Side-chain choices for an antibody Fv against an AlpA family transcriptional regulator

The target, from Pseudomonadota: MQSQPVTLIRRVELQRRVGLSKSAIYDRLDPKSTRHDPSFPRPVSLGGGRAVGFLEHEVDAYIAALVEASRAAA

The starting Fv: VH: QVQLQQSGPGLVKPSGTLSLTCAVSGASISSLLIWSWVRQSPGRGLEWIGGINHEGNAVYSPSLKSRVTMSVDQPKNQFSLHLTSVTAADTAVYYCARLGPFSSYWGQGTLVTVSS VL: DIQLTQSPSSLSVSVGDRVTITCRASQAISKYLAWYQQKPGKAPKLLLYAASYLQSGVPSRFSGSGSGTDFTLTISSLQPEDFATYYCQHTLGRGFFGGGTKVEIK

Predicted starting complex, target first:
């Protein structure tokens, strides 16, 4: 059985790719926020410490879905 | 804990209008992706009906487009389905859903029977 | 619009069998295809997304492959809890589903 390789990116790179500030990202992740987005890529613990990463393929899929949703709605 | 809670009548007369509402908790209806309705006739496959974004812009399945409308109520964090001119062929379990690219969330399902 | 054609429509199989289900898209959809499992009386459950990535909690006996128009779901050794109906779905913007594949006990 073959698994797909995964790449993790850190919050700063996520900010660059989606064009959002640090606080905007946390608003989308926070289930109590008025801006909570259940489809936003969720952080993955990098172990031991408080470090988190984001799965690159989830970030890519989210951006693709935003583009498709924007073009279909127009 | 995203939850989608459906409401609406389970019995509709032929030629009437099927109306269902989905209340969203644990997430904002104002998120940018679309919110969907899906149905499944007894013993049949899943049929996507359509989807709507927070601004009220909708995309509908071509097979149902002439009879379906959807709406969004941002203050109540809800979205709704209306299907007109129903027949027995519209008898199905109806689901509201958030069909994301790597996650999905589904309502509990509502059996709607079209009968006299 | 994109149409998804699943085959076969049903399978009669035994526990331990290798199961292969295919899905063909009418237009290229890159890797943006999901697989769902549905048991009677339940909402569909997402198994795989982006053709090949397993959803959290899904057993490793499930795998997916494909890109463009031709996609495959494989169950390497069928378990009793895997008897269900499986659907492919295009996951960007519009939620079109394939016709489904019923996997039932032989």
């Amino acid at each position: 059985m073959q698994s797909q390789p995964v790449t993790l990116i850190r919050r700063v790179e996520l900010q660059r790719r989606v064009g959002l500030s640090k606080s905007a990202i946390y608003d989308r992740l926070d289930p109590k926020s008025t801006r909570h987005d259940p489809s936003f890529p969720r952080p993955v613990s990098l172990g031991g410490g408080r470090a988190v990463g984001f799965l690159e393929h989830e970030v890519d899929a989210y951006i693709a879905a935003l583009v498709e949703a924007s073009r279909a709605a127009a | 804990q995203v939850q989608l809670q459906q409401s609406g009548p389970g019995l509709v007369k032929p030629s009437g209008t099927l109306s269902l509402t989905c209340a969203v908790s644990g997430a904002s209806i104002s998120s940018l992706l679309i919110w969907s309705w899906v149905r499944q006739s007894p013993g049949r496959g899943l049929e996507w009906i359509g989807g709507i974004n927070h601004e009220g812009n909708a995309v509908y399945s071509p097979s149902l487009k002439s009879r379906v409308t959807m709406s969004v109520d941002q203050p109540k964090n809800q979205f709704s389905l209306h299907l007109t001119s129903v027949t027995a062929a519209d008898t199905a379990v109806y689901y509201c859903a958030r069909l994301g690219p790597f996650s999905s969330y589904w309502g509990q399902g509502t059996l709607v029977t079209v009968s006299s | 619009d994109i149409q998804l054609t699943q085959s076969p429509s049903s399978l009669s199989v035994s526990v331990g069998d290798r199961v292969t289900i295919t899905c063909r898209a009418s237009q290229a959809i890159s890797k943006y295809l999901a697989w769902y499992q549905q048991k009677p009386g339940k909402a569909p459950k997402l198994l795989l997304y982006a053709a090949s990535y397993l959803q959290s909690g899904v057993p490793s006996r499930f795998s997916g492959s494909g890109s463009g128009t031709d996609f495959t779901l494989t169950i390497s050794s069928l378990q009793p809890e895997d008897f269900a109906t499986y659907y492919c779905q295009h996951t960007l913007g519009r939620g079109f589903f394939g016709g489904g594949t019923k996997v039932e006990i032989k």

The site combines a target loop around Asp37 and Pro38, an alanine-rich helical stretch from His57 to Ala73, and the N-terminus near Gln4. Binder residues are labelled heavy or light, and numbering is sequential along each chain. All structures and binding outcomes here are computed, not measured. Each mutant is compared with the parent, meaning the best design so far.

With phenylalanine in place of heavy Tyr105, predicted affinity stays about the same. Either ring rests against target Pro38, so the hydroxyl seems to add little. The parent keeps tyrosine.

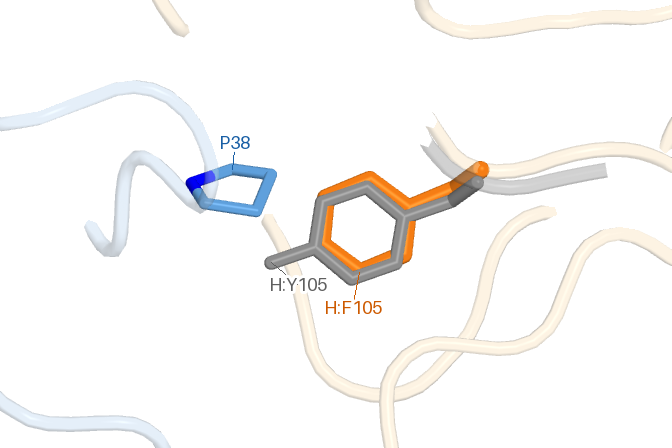
Phenylalanine in place of heavy Tyr105 beside target Pro38, with the old side chain gray, the new one orange and the target blue. These views use one predicted model apiece and draw its polar contacts as dashes; some don't hold up in repeat predictions, and the text doesn't count them.

Aspartate in place of light Tyr49 appears to compromise modelled binding. This framework tyrosine lies against target His57 and Glu58 and hydrogen bonds to both. The mutant cannot be placed reliably, but aspartate plausibly lacks the reach and may repel Glu58.

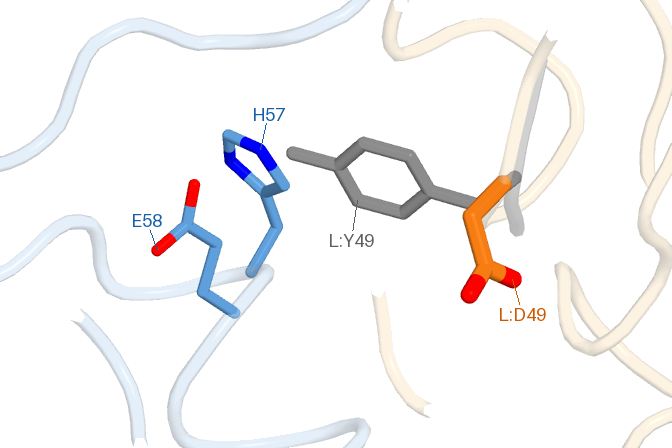
Aspartate in place of light Tyr49, with target His57 and Glu58.

Put glycine in place of heavy Pro101 and tyrosine in place of light Ser52, and the target is expected to be held more weakly. The proline contacts target Ala61 and Ala65, while the serine hydrogen bonds to target Gln4. No dependable structure emerges, and either substitution could be responsible.

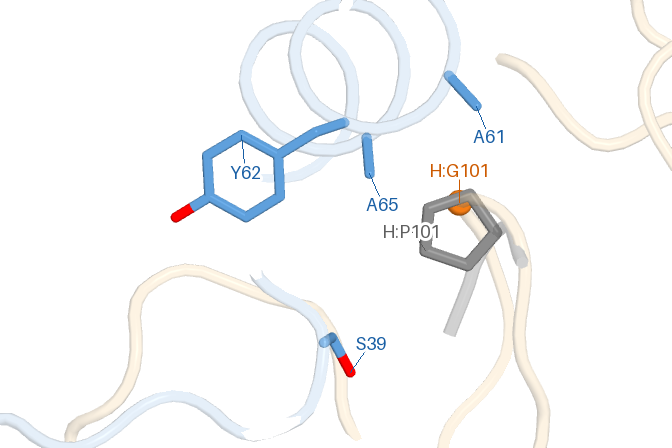
Glycine in place of heavy Pro101, with target Ala61 and Ala65.

With glutamine in place of heavy Ser28, phenylalanine in place of heavy Leu33 and arginine in place of light Tyr49, the complex is predicted to form far less readily. The original residues meet the target loop, the helix at Tyr62, Ala65 and Leu66, and target His57 and Glu58, respectively. Their replacements have no trustworthy placement, leaving the cause open.

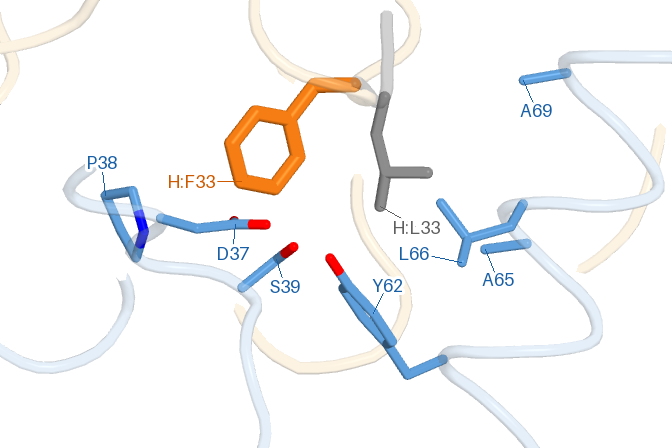
Phenylalanine in place of heavy Leu33, with target Tyr62, Ala65 and Leu66.

The mutant with heavy-chain arginine in place of Asn57, glutamate in place of Arg98 and glycine in place of Pro101 loses much of its predicted affinity. Heavy Arg98 makes a salt bridge to target Asp37 and a hydrogen bond to Ser39. Reversing that charge is a likely culprit, though it is not isolated and the new geometry is uncertain.

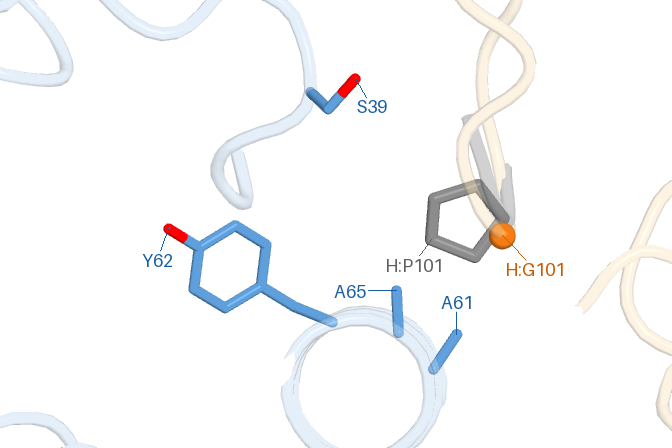
Glycine in place of heavy Pro101, with target Ser39, Ala61, Tyr62 and Ala65.

Phenylalanine in place of heavy Ile34 brings a computed gain in binding. Isoleucine has no consistent target contact, whereas the ring reaches target Ala69. Alanine leaves an open, nonpolar surface that a larger hydrophobe can plausibly cover. This mutant becomes the parent.

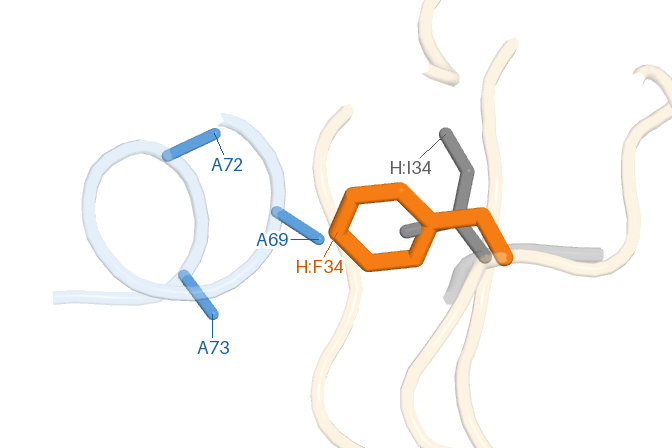
Phenylalanine in place of heavy Ile34, with target Ala69, Ala72 and Ala73.

With isoleucine back in place of heavy Phe34, serine in place of heavy His54 and tyrosine in place of light Ser52, predicted affinity falls sharply. Here isoleucine does touch target Ala69, heavy position 54 still lacks a steady partner, and tyrosine meets target Gln4 without serine's hydrogen bond. Losing that bond and the phenyl ring may matter, but the contacts hardly explain so large a drop.

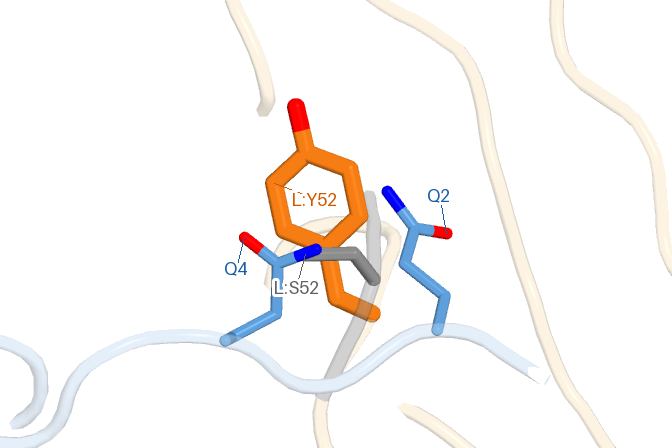
Tyrosine in place of light Ser52, with target Gln2 and Gln4.

Arginine in place of light Tyr49, on its own, appears to compromise modelled binding severely. The parent's tyrosine both presses against and hydrogen bonds to target His57, and the mutant yields no convincing complex. Since either charge fares poorly here, the spot probably prefers a neutral ring.

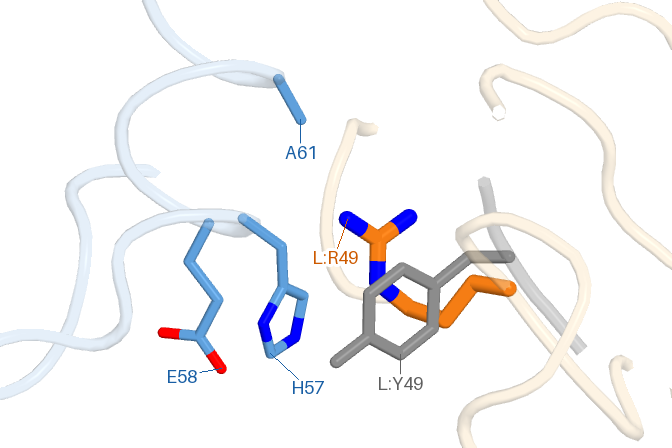
Arginine in place of light Tyr49, with target His57, Glu58 and Ala61.

Put isoleucine in place of heavy Gly100 and glycine in place of heavy Phe102, and the expected hold is far weaker. Gly100 only grazes target Ser39, but Phe102 nestles among target Ser39, Phe40, Pro41, Glu58 and Tyr62. The mutant's placement is unresolved; apparently extra bulk nearby cannot stand in for the ring.

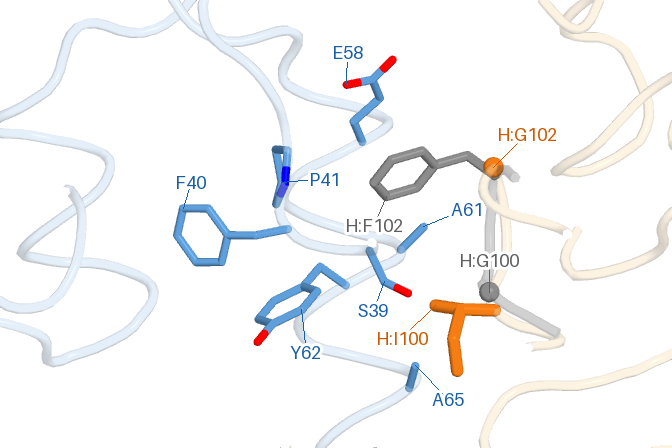
Glycine in place of heavy Phe102 and isoleucine in place of heavy Gly100, with target Ser39, Phe40 and Pro41.

With histidine in place of heavy Ser28, arginine in place of heavy Asn57 and tryptophan in place of light Tyr53, the complex is predicted to form more readily. Histidine turns a glancing contact into packing on target Ser33 and Thr34, with hydrogen bonds to the Ser33 and His36 backbones. Arginine settles against target Ala73, and tryptophan adds target Val6 to the existing Gln4 and His57 contacts. Larger side chains seem to extend the interface, though their shares are unknown. All three carry forward.

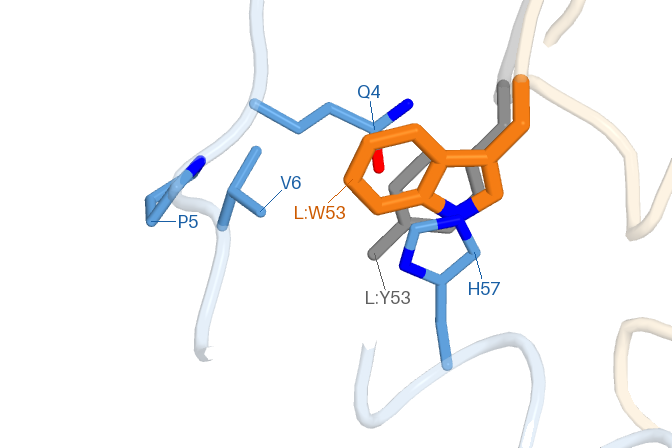
Tryptophan in place of light Tyr53, with target Gln4, Val6 and His57.

The mutant with lysine in place of heavy Ser31, glutamate in place of light Ser52 and serine in place of light Trp53 loses a great deal of predicted affinity. The parent's light pair hydrogen bonds to target Gln4 and covers Val6 and His57, while heavy Ser31 skims target Asp37. Losing the N-terminal grip is plausible, but there is no reliable structure to check.

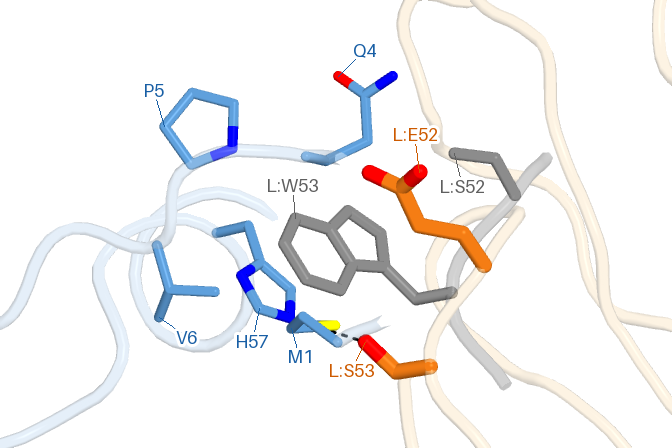
Serine in place of light Trp53 and glutamate in place of light Ser52, with target Gln4, Val6 and His57.

Asparagine in place of heavy Gly26, together with serine in place of light Leu92, brings a computed gain. The contacts do not readily explain it. Asparagine loses a backbone hydrogen bond to target His36, and serine keeps target Glu68 but gives up Ala64 and Ala65. Heavy Ser31 does gain packing on target Asp37, and a polar neighbour may suit Glu68. Both substitutions join the parent.

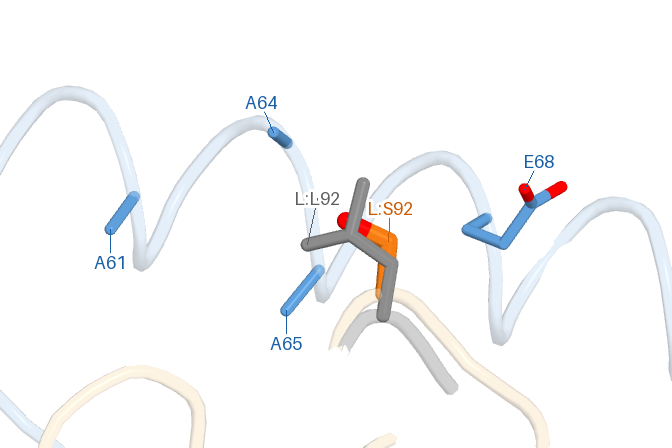
Serine in place of light Leu92, with target Ala64, Ala65 and Glu68.

With glycine in place of heavy Ala27, serine in place of light Tyr49 and glutamine in place of light Gly93, predicted affinity decreases. Glutamine gains contact with target Glu68 and Ala69, but alanine's packing on target Pro38 and tyrosine's hold on target His57 disappear. The losses presumably outweigh the additions.

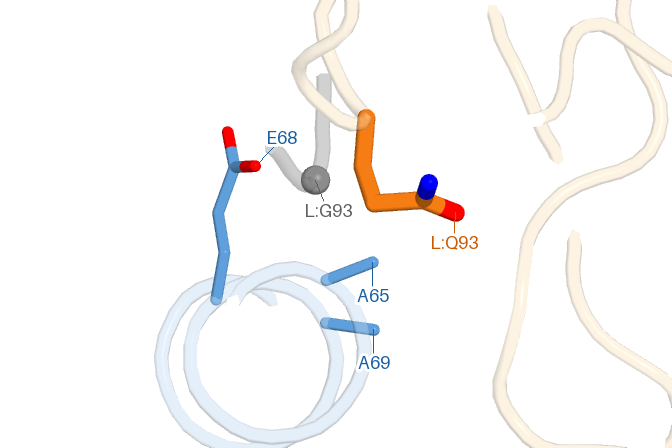
Glutamine in place of light Gly93, with target Ala65, Glu68 and Ala69.

Proline in place of heavy Ser31, plus arginine in place of heavy Leu33, appears to damage modelled binding badly. Serine hydrogen bonds to target Asp37, and leucine sits on target Tyr62, Ala65 and Leu66. The new arrangement is uncertain, but proline lacks the hydroxyl and arginine would bring charge to a hydrophobic patch.

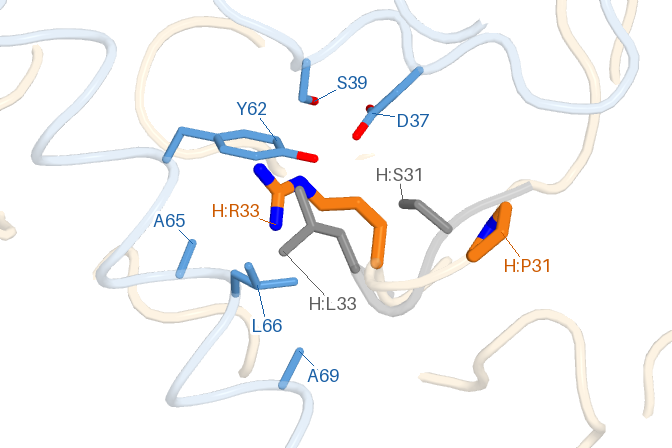
Arginine in place of heavy Leu33 and proline in place of heavy Ser31, with target Asp37, Tyr62 and Leu66.

Give the heavy chain leucine in place of Asn26, isoleucine in place of Ser30 and tyrosine in place of Leu33, and the target is expected to be held far more weakly. No credible complex results. Isoleucine cannot mimic serine's hydroxyl near the target Arg35 and His36 backbone, and tyrosine may crowd leucine's spot on the helix.

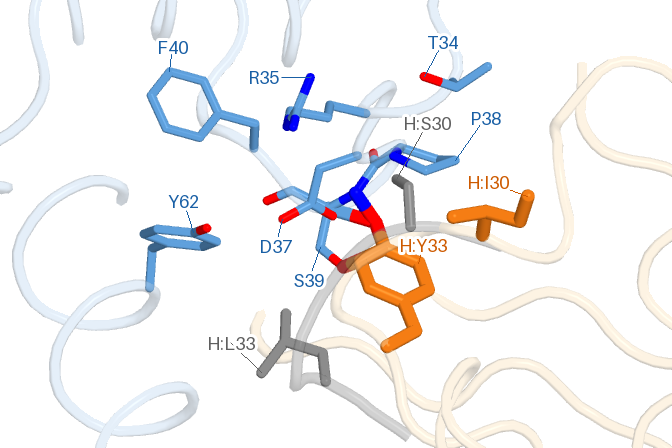
Tyrosine in place of heavy Leu33 and isoleucine in place of heavy Ser30, with target Arg35, Asp37 and Tyr62.

With proline in place of heavy Ser30, the complex is predicted to form less readily. Serine's hydrogen bonds to the backbone of target Arg35 and His36 give way to a faint touch, and heavy Ser31 loses its packing on target Asp37. This loop seems to reward a small hydrogen bond donor.

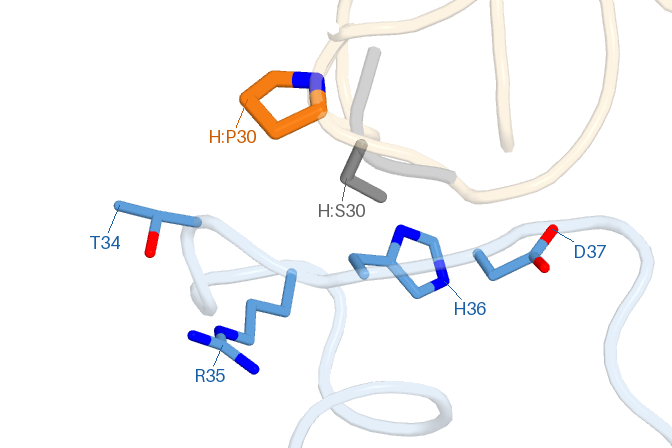
Proline in place of heavy Ser30, with target Thr34, Arg35 and His36.

The mutant with only glycine in place of heavy Phe102 loses much of its predicted affinity. The ring spans target Ser39, Phe40, Pro41 and Glu58, and without it the binder finds no convincing position. It probably acts as an anchor between loop and helix.

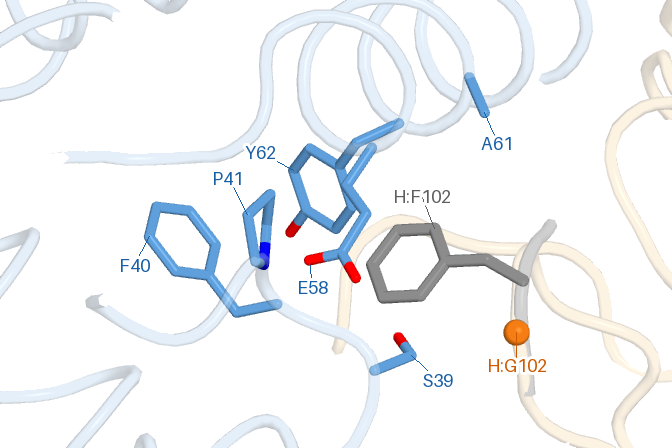
Glycine in place of heavy Phe102, with target Ser39, Phe40, Pro41 and Glu58.

Heavy-chain serine in place of Leu32, aspartate in place of Asn53 and tyrosine in place of Arg98 bring a large computed loss. Tyrosine still hydrogen bonds to target Asp37 and Ser39, but the salt bridge is gone, and heavy His28 and Ser30 each lose a bond to the target backbone. The charge probably matters, although the other two substitutions, both at marginal contacts, may contribute.

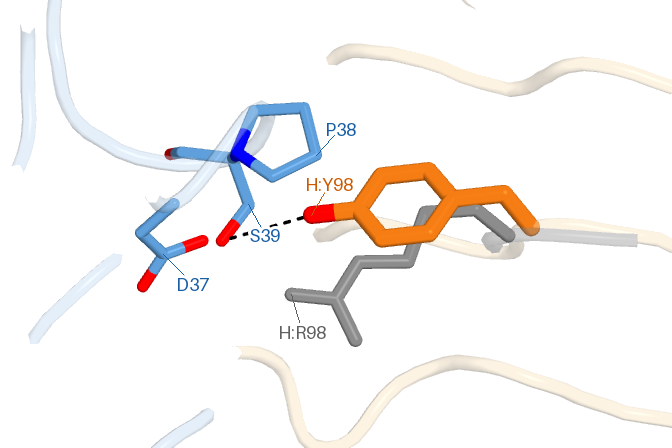
Tyrosine in place of heavy Arg98, with target Asp37, Pro38 and Ser39.

The best design overall: VH: QVQLQQSGPGLVKPSGTLSLTCAVSNAHISSLLFWSWVRQSPGRGLEWIGGINHEGRAVYSPSLKSRVTMSVDQPKNQFSLHLTSVTAADTAVYYCARLGPFSSYWGQGTLVTVSS VL: DIQLTQSPSSLSVSVGDRVTITCRASQAISKYLAWYQQKPGKAPKLLLYAASWLQSGVPSRFSGSGSGTDFTLTISSLQPEDFATYYCQHTSGRGFFGGGTKVEIK

It carries heavy Asn26, His28, Phe34 and Arg57 with light Trp53 and Ser92. It is predicted to bind far better than the starting Fv, with moderate confidence in the modelled interface.

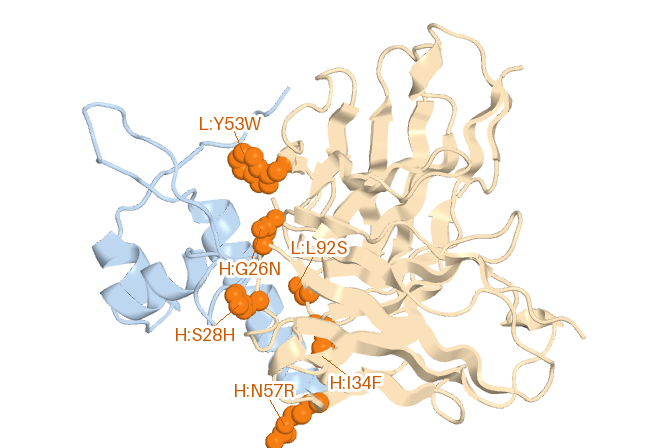
The final complex, with the target pale blue, the binder pale orange and side chains that differ from the start as orange spheres.

The predictions favor aromatic residues at three positions tested singly: heavy Phe102 between the target loop and helix, light Tyr49 on target His57, and heavy Phe34 over target Ala69, Ala72 and Ala73. They also favor a small donor, heavy Ser30, against the loop backbone. Evidence from combined substitutions is less direct, but supports positively charged heavy Arg98 and polar heavy Ser31 at target Asp37, nonpolar heavy Leu33 and Pro101 on the helix, heavy His28 along the loop, and light Ser52 and Trp53 near the N-terminus. The predictions argue against charge at light 49, glycine at heavy 102 and proline at heavy 30, and more tentatively against bulk or charge at heavy 33 and any loss of the salt bridge.